The site on the cobalamin biosynthesis protein CbiX, from a Planctomycetota bacterium, poses a problem of mixed chemistry. Its largely helical surface is rich in alanines, which offer little side chain to hold, and among them lie aspartates, a glutamate and arginines, which are costly to strip of water. A binder, here a 113-residue nanobody, has to cover nonpolar surface without leaving buried charges unpaired.

Target sequence: MLGILLVDHGSRRAEANAQLDDMAARVARLLPPGTPLATAHLDVCAPTIADGIAVLLARGCDELRVLLYFLSDGRHVREDIPGLVRAALAAHPQVRWSMGGALGPDDVLAQLMLARAGITPASSPP

Starting nanobody: DVQLQASGGGSVQAGGSLRLSCVASQNIDDFFLLGWYRQVPGSQRERVALIQARRTFYAGSVEGRFTISRDNAKNSIYLQMNNLKPEDSAVYYCRAADPNSYWGQGTQVTVSS

All structures and binding effects here are computed estimates that would need confirming by experiment. Numbering runs sequentially along each chain rather than by an antibody scheme, and every substitution is in the binder.

## Mutant 1: positions 33 and 99

The first mutant combines p.Leu33Met in CDR1 with p.Pro99Ser in CDR3. Leu33 rests against target Asp21, and Pro99 against target Arg29. The variant shows improved predicted binding and becomes the running best, so both substitutions carry forward.

Met33 keeps the Asp21 contact, while Ser99 only grazes target Ala25, Ala28, Arg29 and Pro33. A more adaptable side chain or a less constrained loop might help, but the two effects cannot be separated.

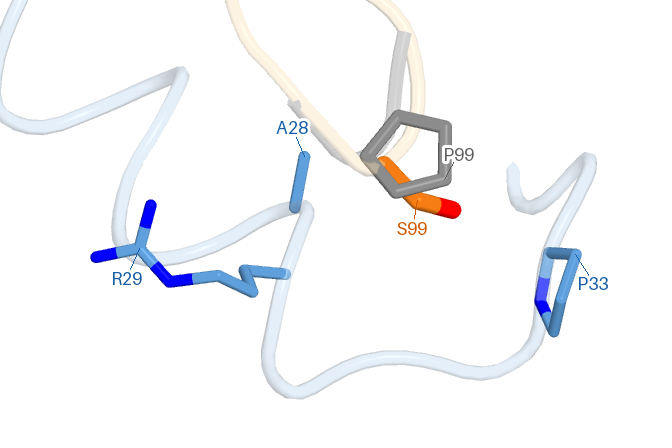
The p.Pro99Ser substitution, with the old side chain gray, the new one orange, and target Ala28, Arg29 and Pro33 blue. Here and below, any dashes link polar atoms that lie close in one sampled model; the text follows the consensus of the predictions, so the two can differ.

## Mutant 2: positions 32 and 101

Next come p.Phe32Tyr and p.Ser101His. Phe32, in CDR1, lies on a nonpolar patch of target Ala24, Ala28 and Leu37, and Ser101, in CDR3, brushes target Ala25. This form is predicted to grip the target far less tightly.

It cannot be placed reliably, so its contacts are unknown. A tyrosine hydroxyl may be unwelcome on that patch, although the histidine could also be responsible.

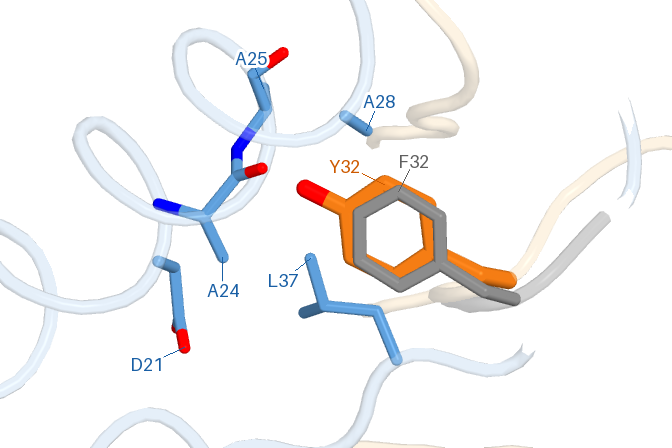
The p.Phe32Tyr substitution beside target Ala24, Ala28 and Leu37.

## Mutant 3: positions 32 and 53

Here p.Phe32Tyr is paired with p.Ala53Leu in CDR2, where the alanine just reaches target Val55. Once both are made, the binder is expected to bind far more loosely.

No dependable pose emerges. Suspicion falls on the recurring tyrosine, but leucine adds bulk of its own.

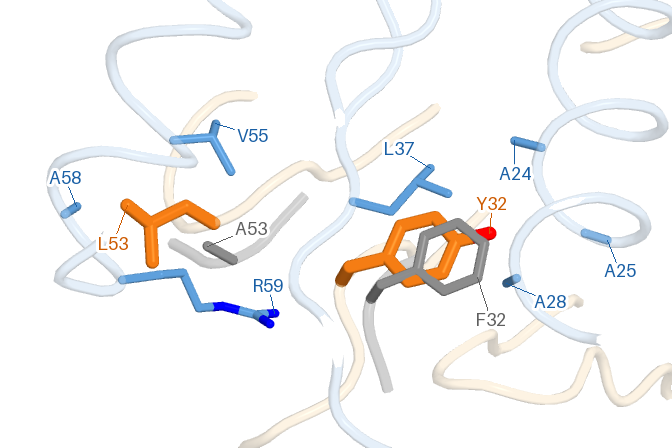
The p.Phe32Tyr and p.Ala53Leu substitutions near target Ala28, Leu37, Val55 and Arg59.

## Mutant 4: position 53

On its own, p.Ala53Asp puts a carboxylate where alanine skims target Val55. As far as predicted binding goes, it is about neutral, and it is not kept.

Asp53 leans on target Arg59, with no salt bridge evident. Any attraction may be offset by the cost of desolvating the acid.

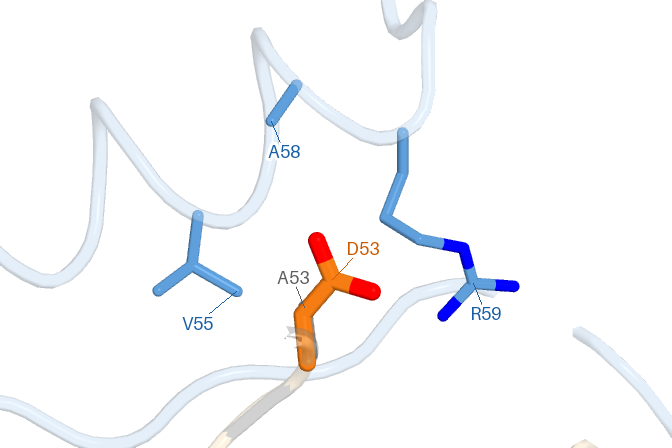
The p.Ala53Asp substitution beside target Val55, Ala58 and Arg59.

## Mutant 5: positions 32 and 99

The pair p.Phe32His and p.Ser99Gln alters the ring on target Ala24, Ala28 and Leu37, and the serine near target Pro33. With both in place, the binder is computed to underperform the running best.

Gln99 settles against Pro33, but His32 loses Ala24 and scarcely reaches Ala28 and Leu37. The smaller, more polar ring probably covers this patch poorly, though glutamine may share the blame.

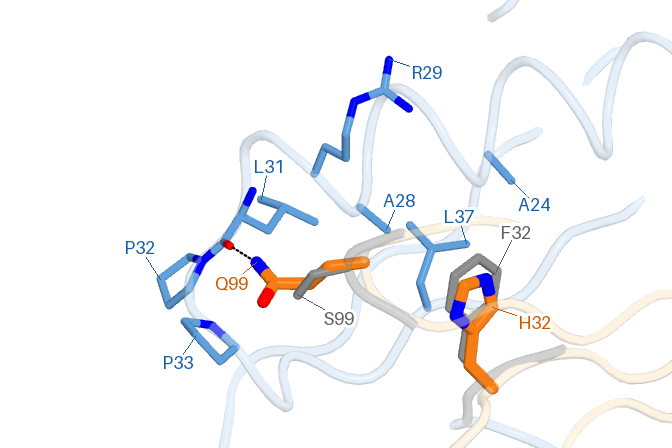
The p.Phe32His and p.Ser99Gln substitutions near target Ala24, Ala28, Pro33 and Leu37.

## Mutant 6: position 99

With p.Ser99Phe, a large ring replaces a serine in glancing contact with target Ala25, Ala28, Arg29 and Pro33. Against the running best, the variant loses on predicted affinity.

Phe99 merely brushes the first three, so it seems to add hydrophobic surface with nowhere to bury it.

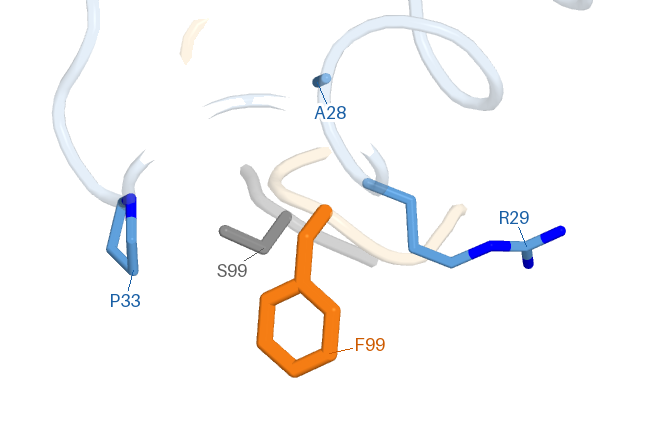
The p.Ser99Phe substitution beside target Ala28, Arg29 and Pro33.

## Mutant 7: position 95

The p.Arg95Phe substitution replaces a CDR3 arginine that lies against target Asp21 and forms a salt bridge with target Asp22. The variant shows reduced modelled binding.

Phe95 hardly reaches Asp21, and the bridge is gone. Elsewhere, binder Met33 meets target Thr39 and binder Arg55 pairs with target Asp51, but these gains apparently cannot make up for removing a cation from two adjacent acids.

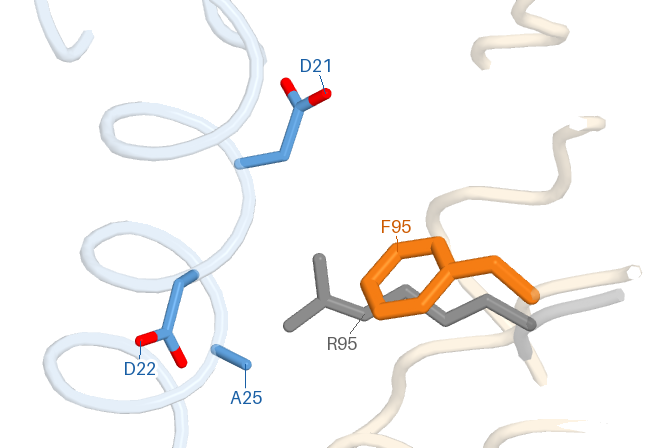
The p.Arg95Phe substitution beside target Asp21, Asp22 and Ala25.

## Mutant 8: positions 32 and 57

Two rings change in p.Phe32Asp and p.Phe57Ile. Phe32 covers the patch around target Leu37, and Phe57, in CDR2, covers target Ala46, Pro47 and Asp51. This form is predicted to grip much less tightly.

Its placement is uncertain. A charge on nonpolar surface and the loss of a flat ring against proline are both plausible causes.

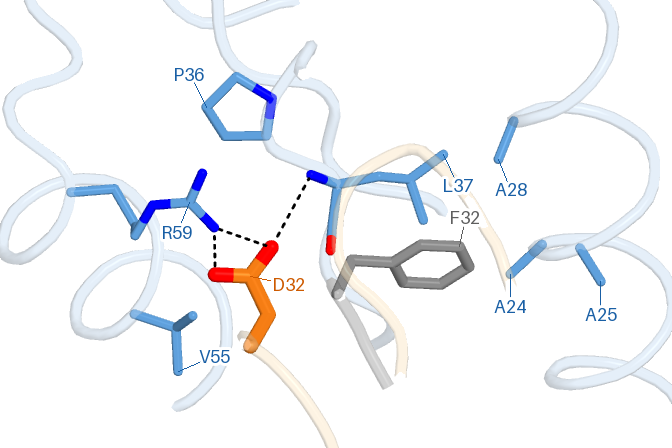
The p.Phe32Asp substitution near target Ala24, Ala28 and Leu37.

## Mutant 9: positions 55 and 57

Within CDR2, p.Arg55Met changes a residue resting on target Val55, and p.Phe57Tyr changes the ring over target Ala46, Pro47 and Asp51. Once they are introduced, the binder is expected to bind much more loosely.

Tyr57 keeps those partners, but Met55 finds no lasting contact, and binder Gln52 slips off Val55. Uncovering that valine may be the cost, though a penalty from the new hydroxyl cannot be excluded.

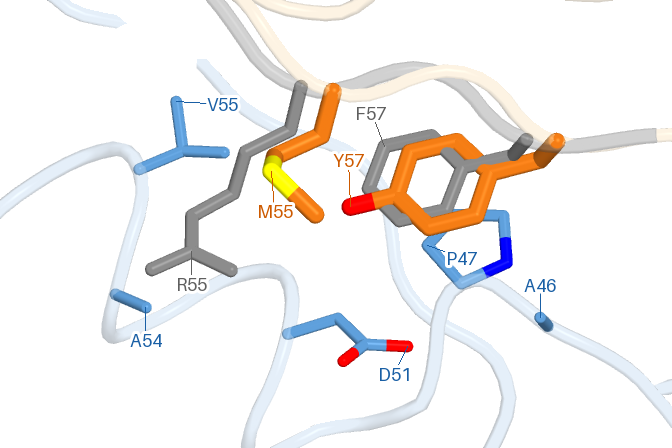
The p.Arg55Met and p.Phe57Tyr substitutions near target Pro47, Asp51 and Val55.

## Mutant 10: positions 52 and 99

This mutant carries p.Gln52Phe and p.Ser99Asp. Gln52, in CDR2, touches target Ala38 and Val55 and hydrogen-bonds to the backbone and side chain of target Thr39, whereas Ser99 is only lightly engaged. For predicted binding, the pair is strongly detrimental.

No trustworthy complex results. Phenylalanine cannot make those hydrogen bonds, a likely cost, but the aspartate is untested alone.

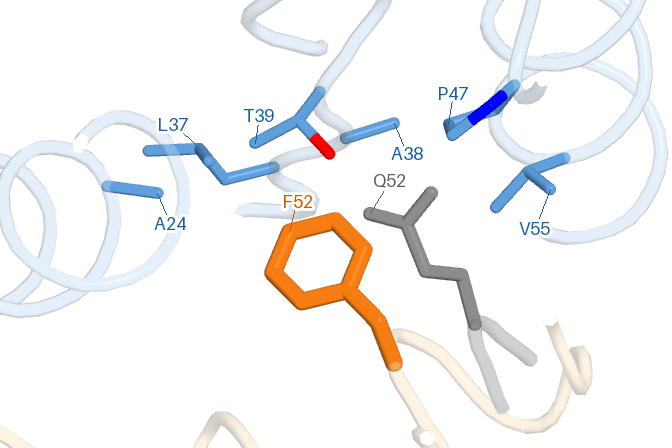
The p.Gln52Phe substitution beside target Ala38, Thr39 and Val55.

## Mutant 11: positions 32 and 95

Together, p.Phe32Tyr and p.Arg95Tyr change the ring on target Leu37 and the arginine paired with target Asp22. With these in place, the binder falls far short of the running best in predicted binding.

The pose is unresolved. Losing the salt bridge presumably hurts, as suspected in mutant 7, and Tyr32 may compound it.

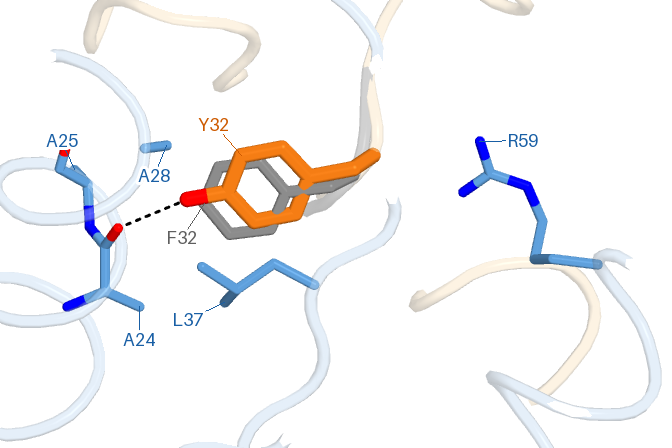
The p.Phe32Tyr substitution near target Ala24, Ala25, Ala28 and Leu37.

## Mutant 12: positions 32 and 99

In p.Phe32Ile and p.Ser99Asp, a branched chain replaces the ring on target Ala24, Ala28 and Leu37, and an acid replaces the serine near target Arg29. The variant loses heavily to the running best on computed affinity.

It has no reliable binding mode. Hydrophobicity alone may be insufficient at position 32, but Asp99 confounds that reading.

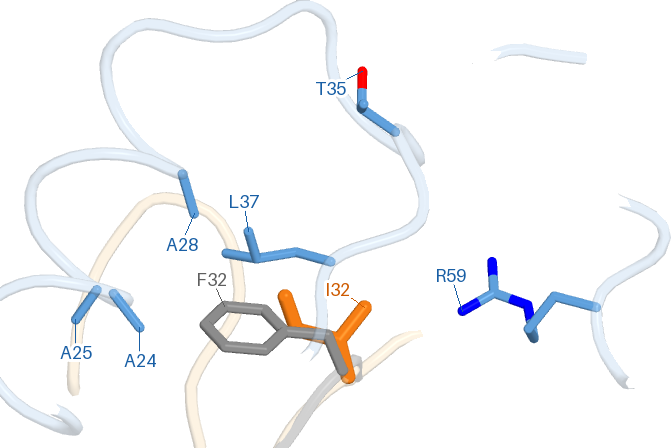
The p.Phe32Ile substitution, laid onto the earlier design's pose, near target Ala24, Ala28 and Leu37.

## Mutant 13: positions 32 and 53

Now p.Phe32Leu, on the same nonpolar patch, accompanies p.Ala53Asp at the edge of target Val55. The variant shows greatly reduced predicted binding.

Its contacts cannot be assigned. Because p.Ala53Asp alone is neutral on this background, leucine is the likely cause, perhaps lacking the ring's reach and flat face.

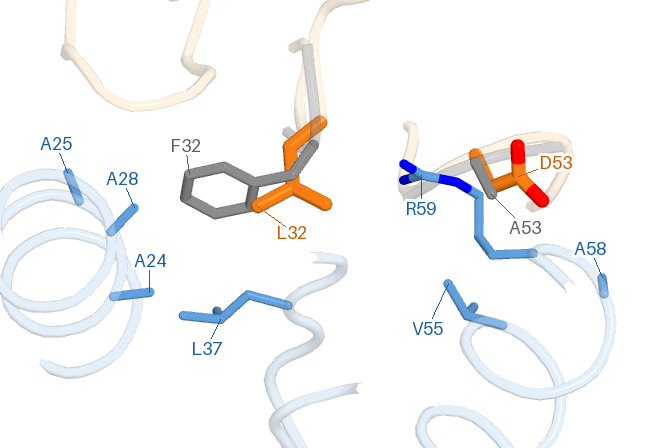
The p.Phe32Leu and p.Ala53Asp substitutions near target Ala28, Leu37, Val55 and Arg59.

## Mutant 14: position 98

The p.Asp98Leu substitution changes a CDR3 aspartate that only grazes target Ala28. This form is modelled to grip far less tightly.

No convincing pose is found, and so faint an original contact does not explain the loss. The aspartate might support the loop's shape.

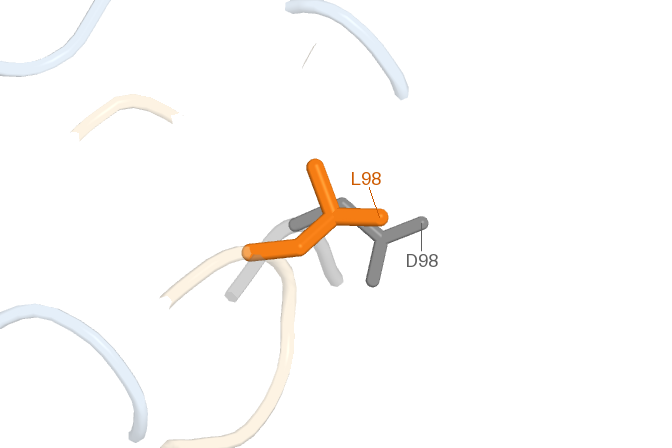
The p.Asp98Leu substitution, with no target residue close enough to be drawn.

## Mutant 15: position 57

With p.Phe57Arg, a flexible cation replaces the ring on target Ala46, Pro47 and Asp51. Once it is there, the binder is expected to bind far more loosely.

The complex is poorly defined. Any attraction to Asp51 apparently cannot replace the packing of a ring against alanine and proline.

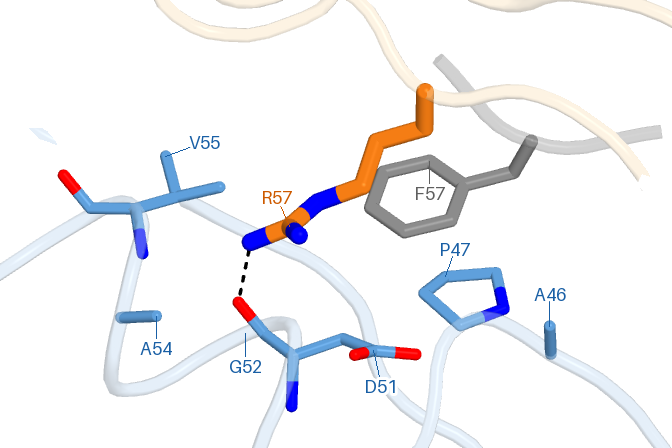
The p.Phe57Arg substitution beside target Ala46, Pro47 and Asp51.

## Mutant 16: position 55

With p.Arg55Phe, a ring replaces the flexible cation lying on target Val55. As far as predicted binding goes, this is strongly beneficial, and the variant becomes the running best.

Phe55 spreads across target Ala54, Val55 and Ala58, a nonpolar helical face that probably suits a ring better than a charge. Elsewhere, binder Arg47 gains target Asn17, binder Ala53 gains target Arg59, and binder Leu50 trades target Pro47 for Asp21.

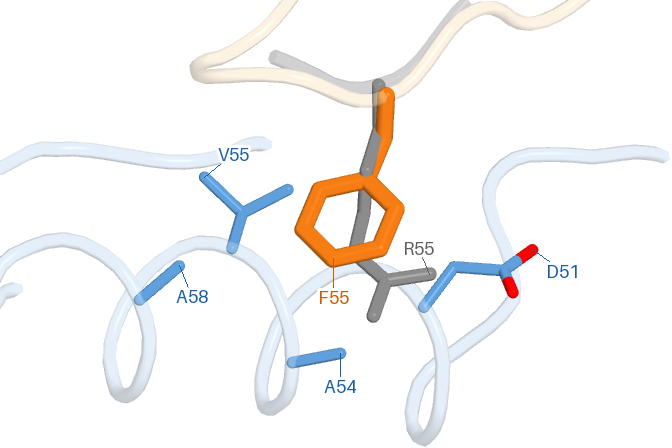
The p.Arg55Phe substitution beside target Asp51, Ala54, Val55 and Ala58.

## Mutant 17: positions 53 and 99

On the Phe55 background come p.Ala53Asp and p.Ser99Ile. Ala53 now rests on target Arg59, and Ser99 still skims target Ala25, Ala28, Arg29 and Pro33. With both in place, the binder is predicted to underperform the running best by a wide margin.

Asp53 stays on Arg59 and Ile99 gains no firm contact. Binder Leu50 returns to target Pro47 and binder Gln52 picks up target Ala38, while binder Arg47 and Phe57 lose target Asn17 and Val55, respectively. Either substitution may be undoing the seating that came with Phe55.

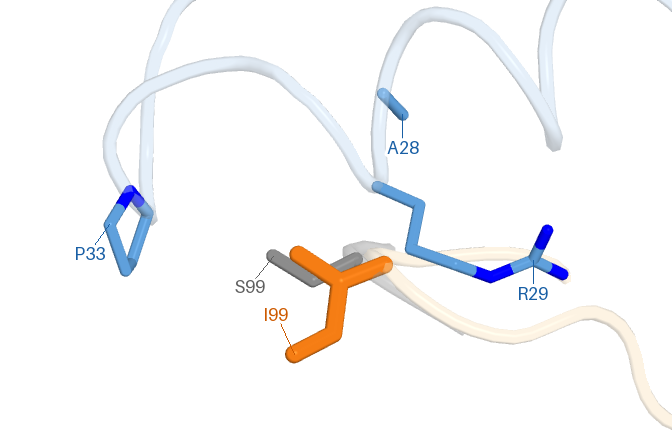
The p.Ser99Ile substitution beside target Ala28, Arg29 and Pro33.

## Mutant 18: position 57

The p.Phe57Val substitution changes a ring that now spans target Ala46, Pro47, Asp51 and Val55. Against the running best, the variant loses badly on predicted affinity.

It cannot be positioned with confidence. Valine is probably too short to cover that surface, consistent with a need for the broad nonpolar face that isoleucine and arginine also lack.

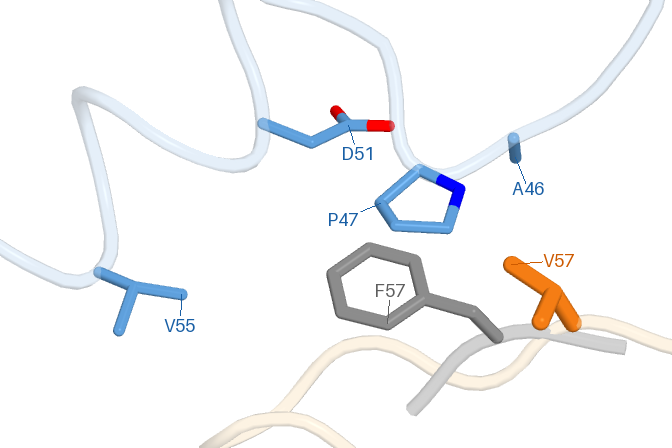
The p.Phe57Val substitution beside target Ala46, Pro47, Asp51 and Val55.

## What the target wants

The best design overall is mutant 16, carrying p.Leu33Met, p.Arg55Phe and p.Pro99Ser. Its predicted binding is far better than that of the starting nanobody, and its interface is modelled with confidence.

Final sequence: DVQLQASGGGSVQAGGSLRLSCVASQNIDDFFMLGWYRQVPGSQRERVALIQARFTFYAGSVEGRFTISRDNAKNSIYLQMNNLKPEDSAVYYCRAADSNSYWGQGTQVTVSS

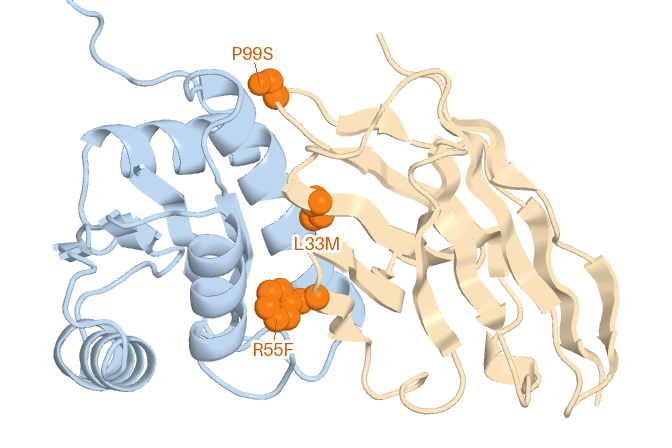
The whole final complex, with the target pale blue, the binder pale orange and the side chains that differ from the start as orange spheres.

The predictions favor phenylalanine on each of three nonpolar patches: binder position 32 on target Ala24, Ala25, Ala28 and Leu37, position 55 on target Ala54, Val55 and Ala58, and position 57 around target Pro47. Single substitutions support the last two, while the case for Phe32 rests on double mutants.

They also favor matched partners for the target's polar groups, with binder Arg95 bridging to target Asp22 and binder Gln52 hydrogen-bonding to target Thr39. Target Asp21 is met by the binder's Met33, a hydrogen bond from framework Tyr37 and a salt bridge from framework Arg47, although neither framework residue is varied.

In CDR3, the predictions favor keeping Asp98 and a small serine at 99. They argue against trading the interface rings for aliphatic or charged side chains, removing the cation that faces the acidic pair, and adding hydrophobic bulk where the target offers nothing to bury it against.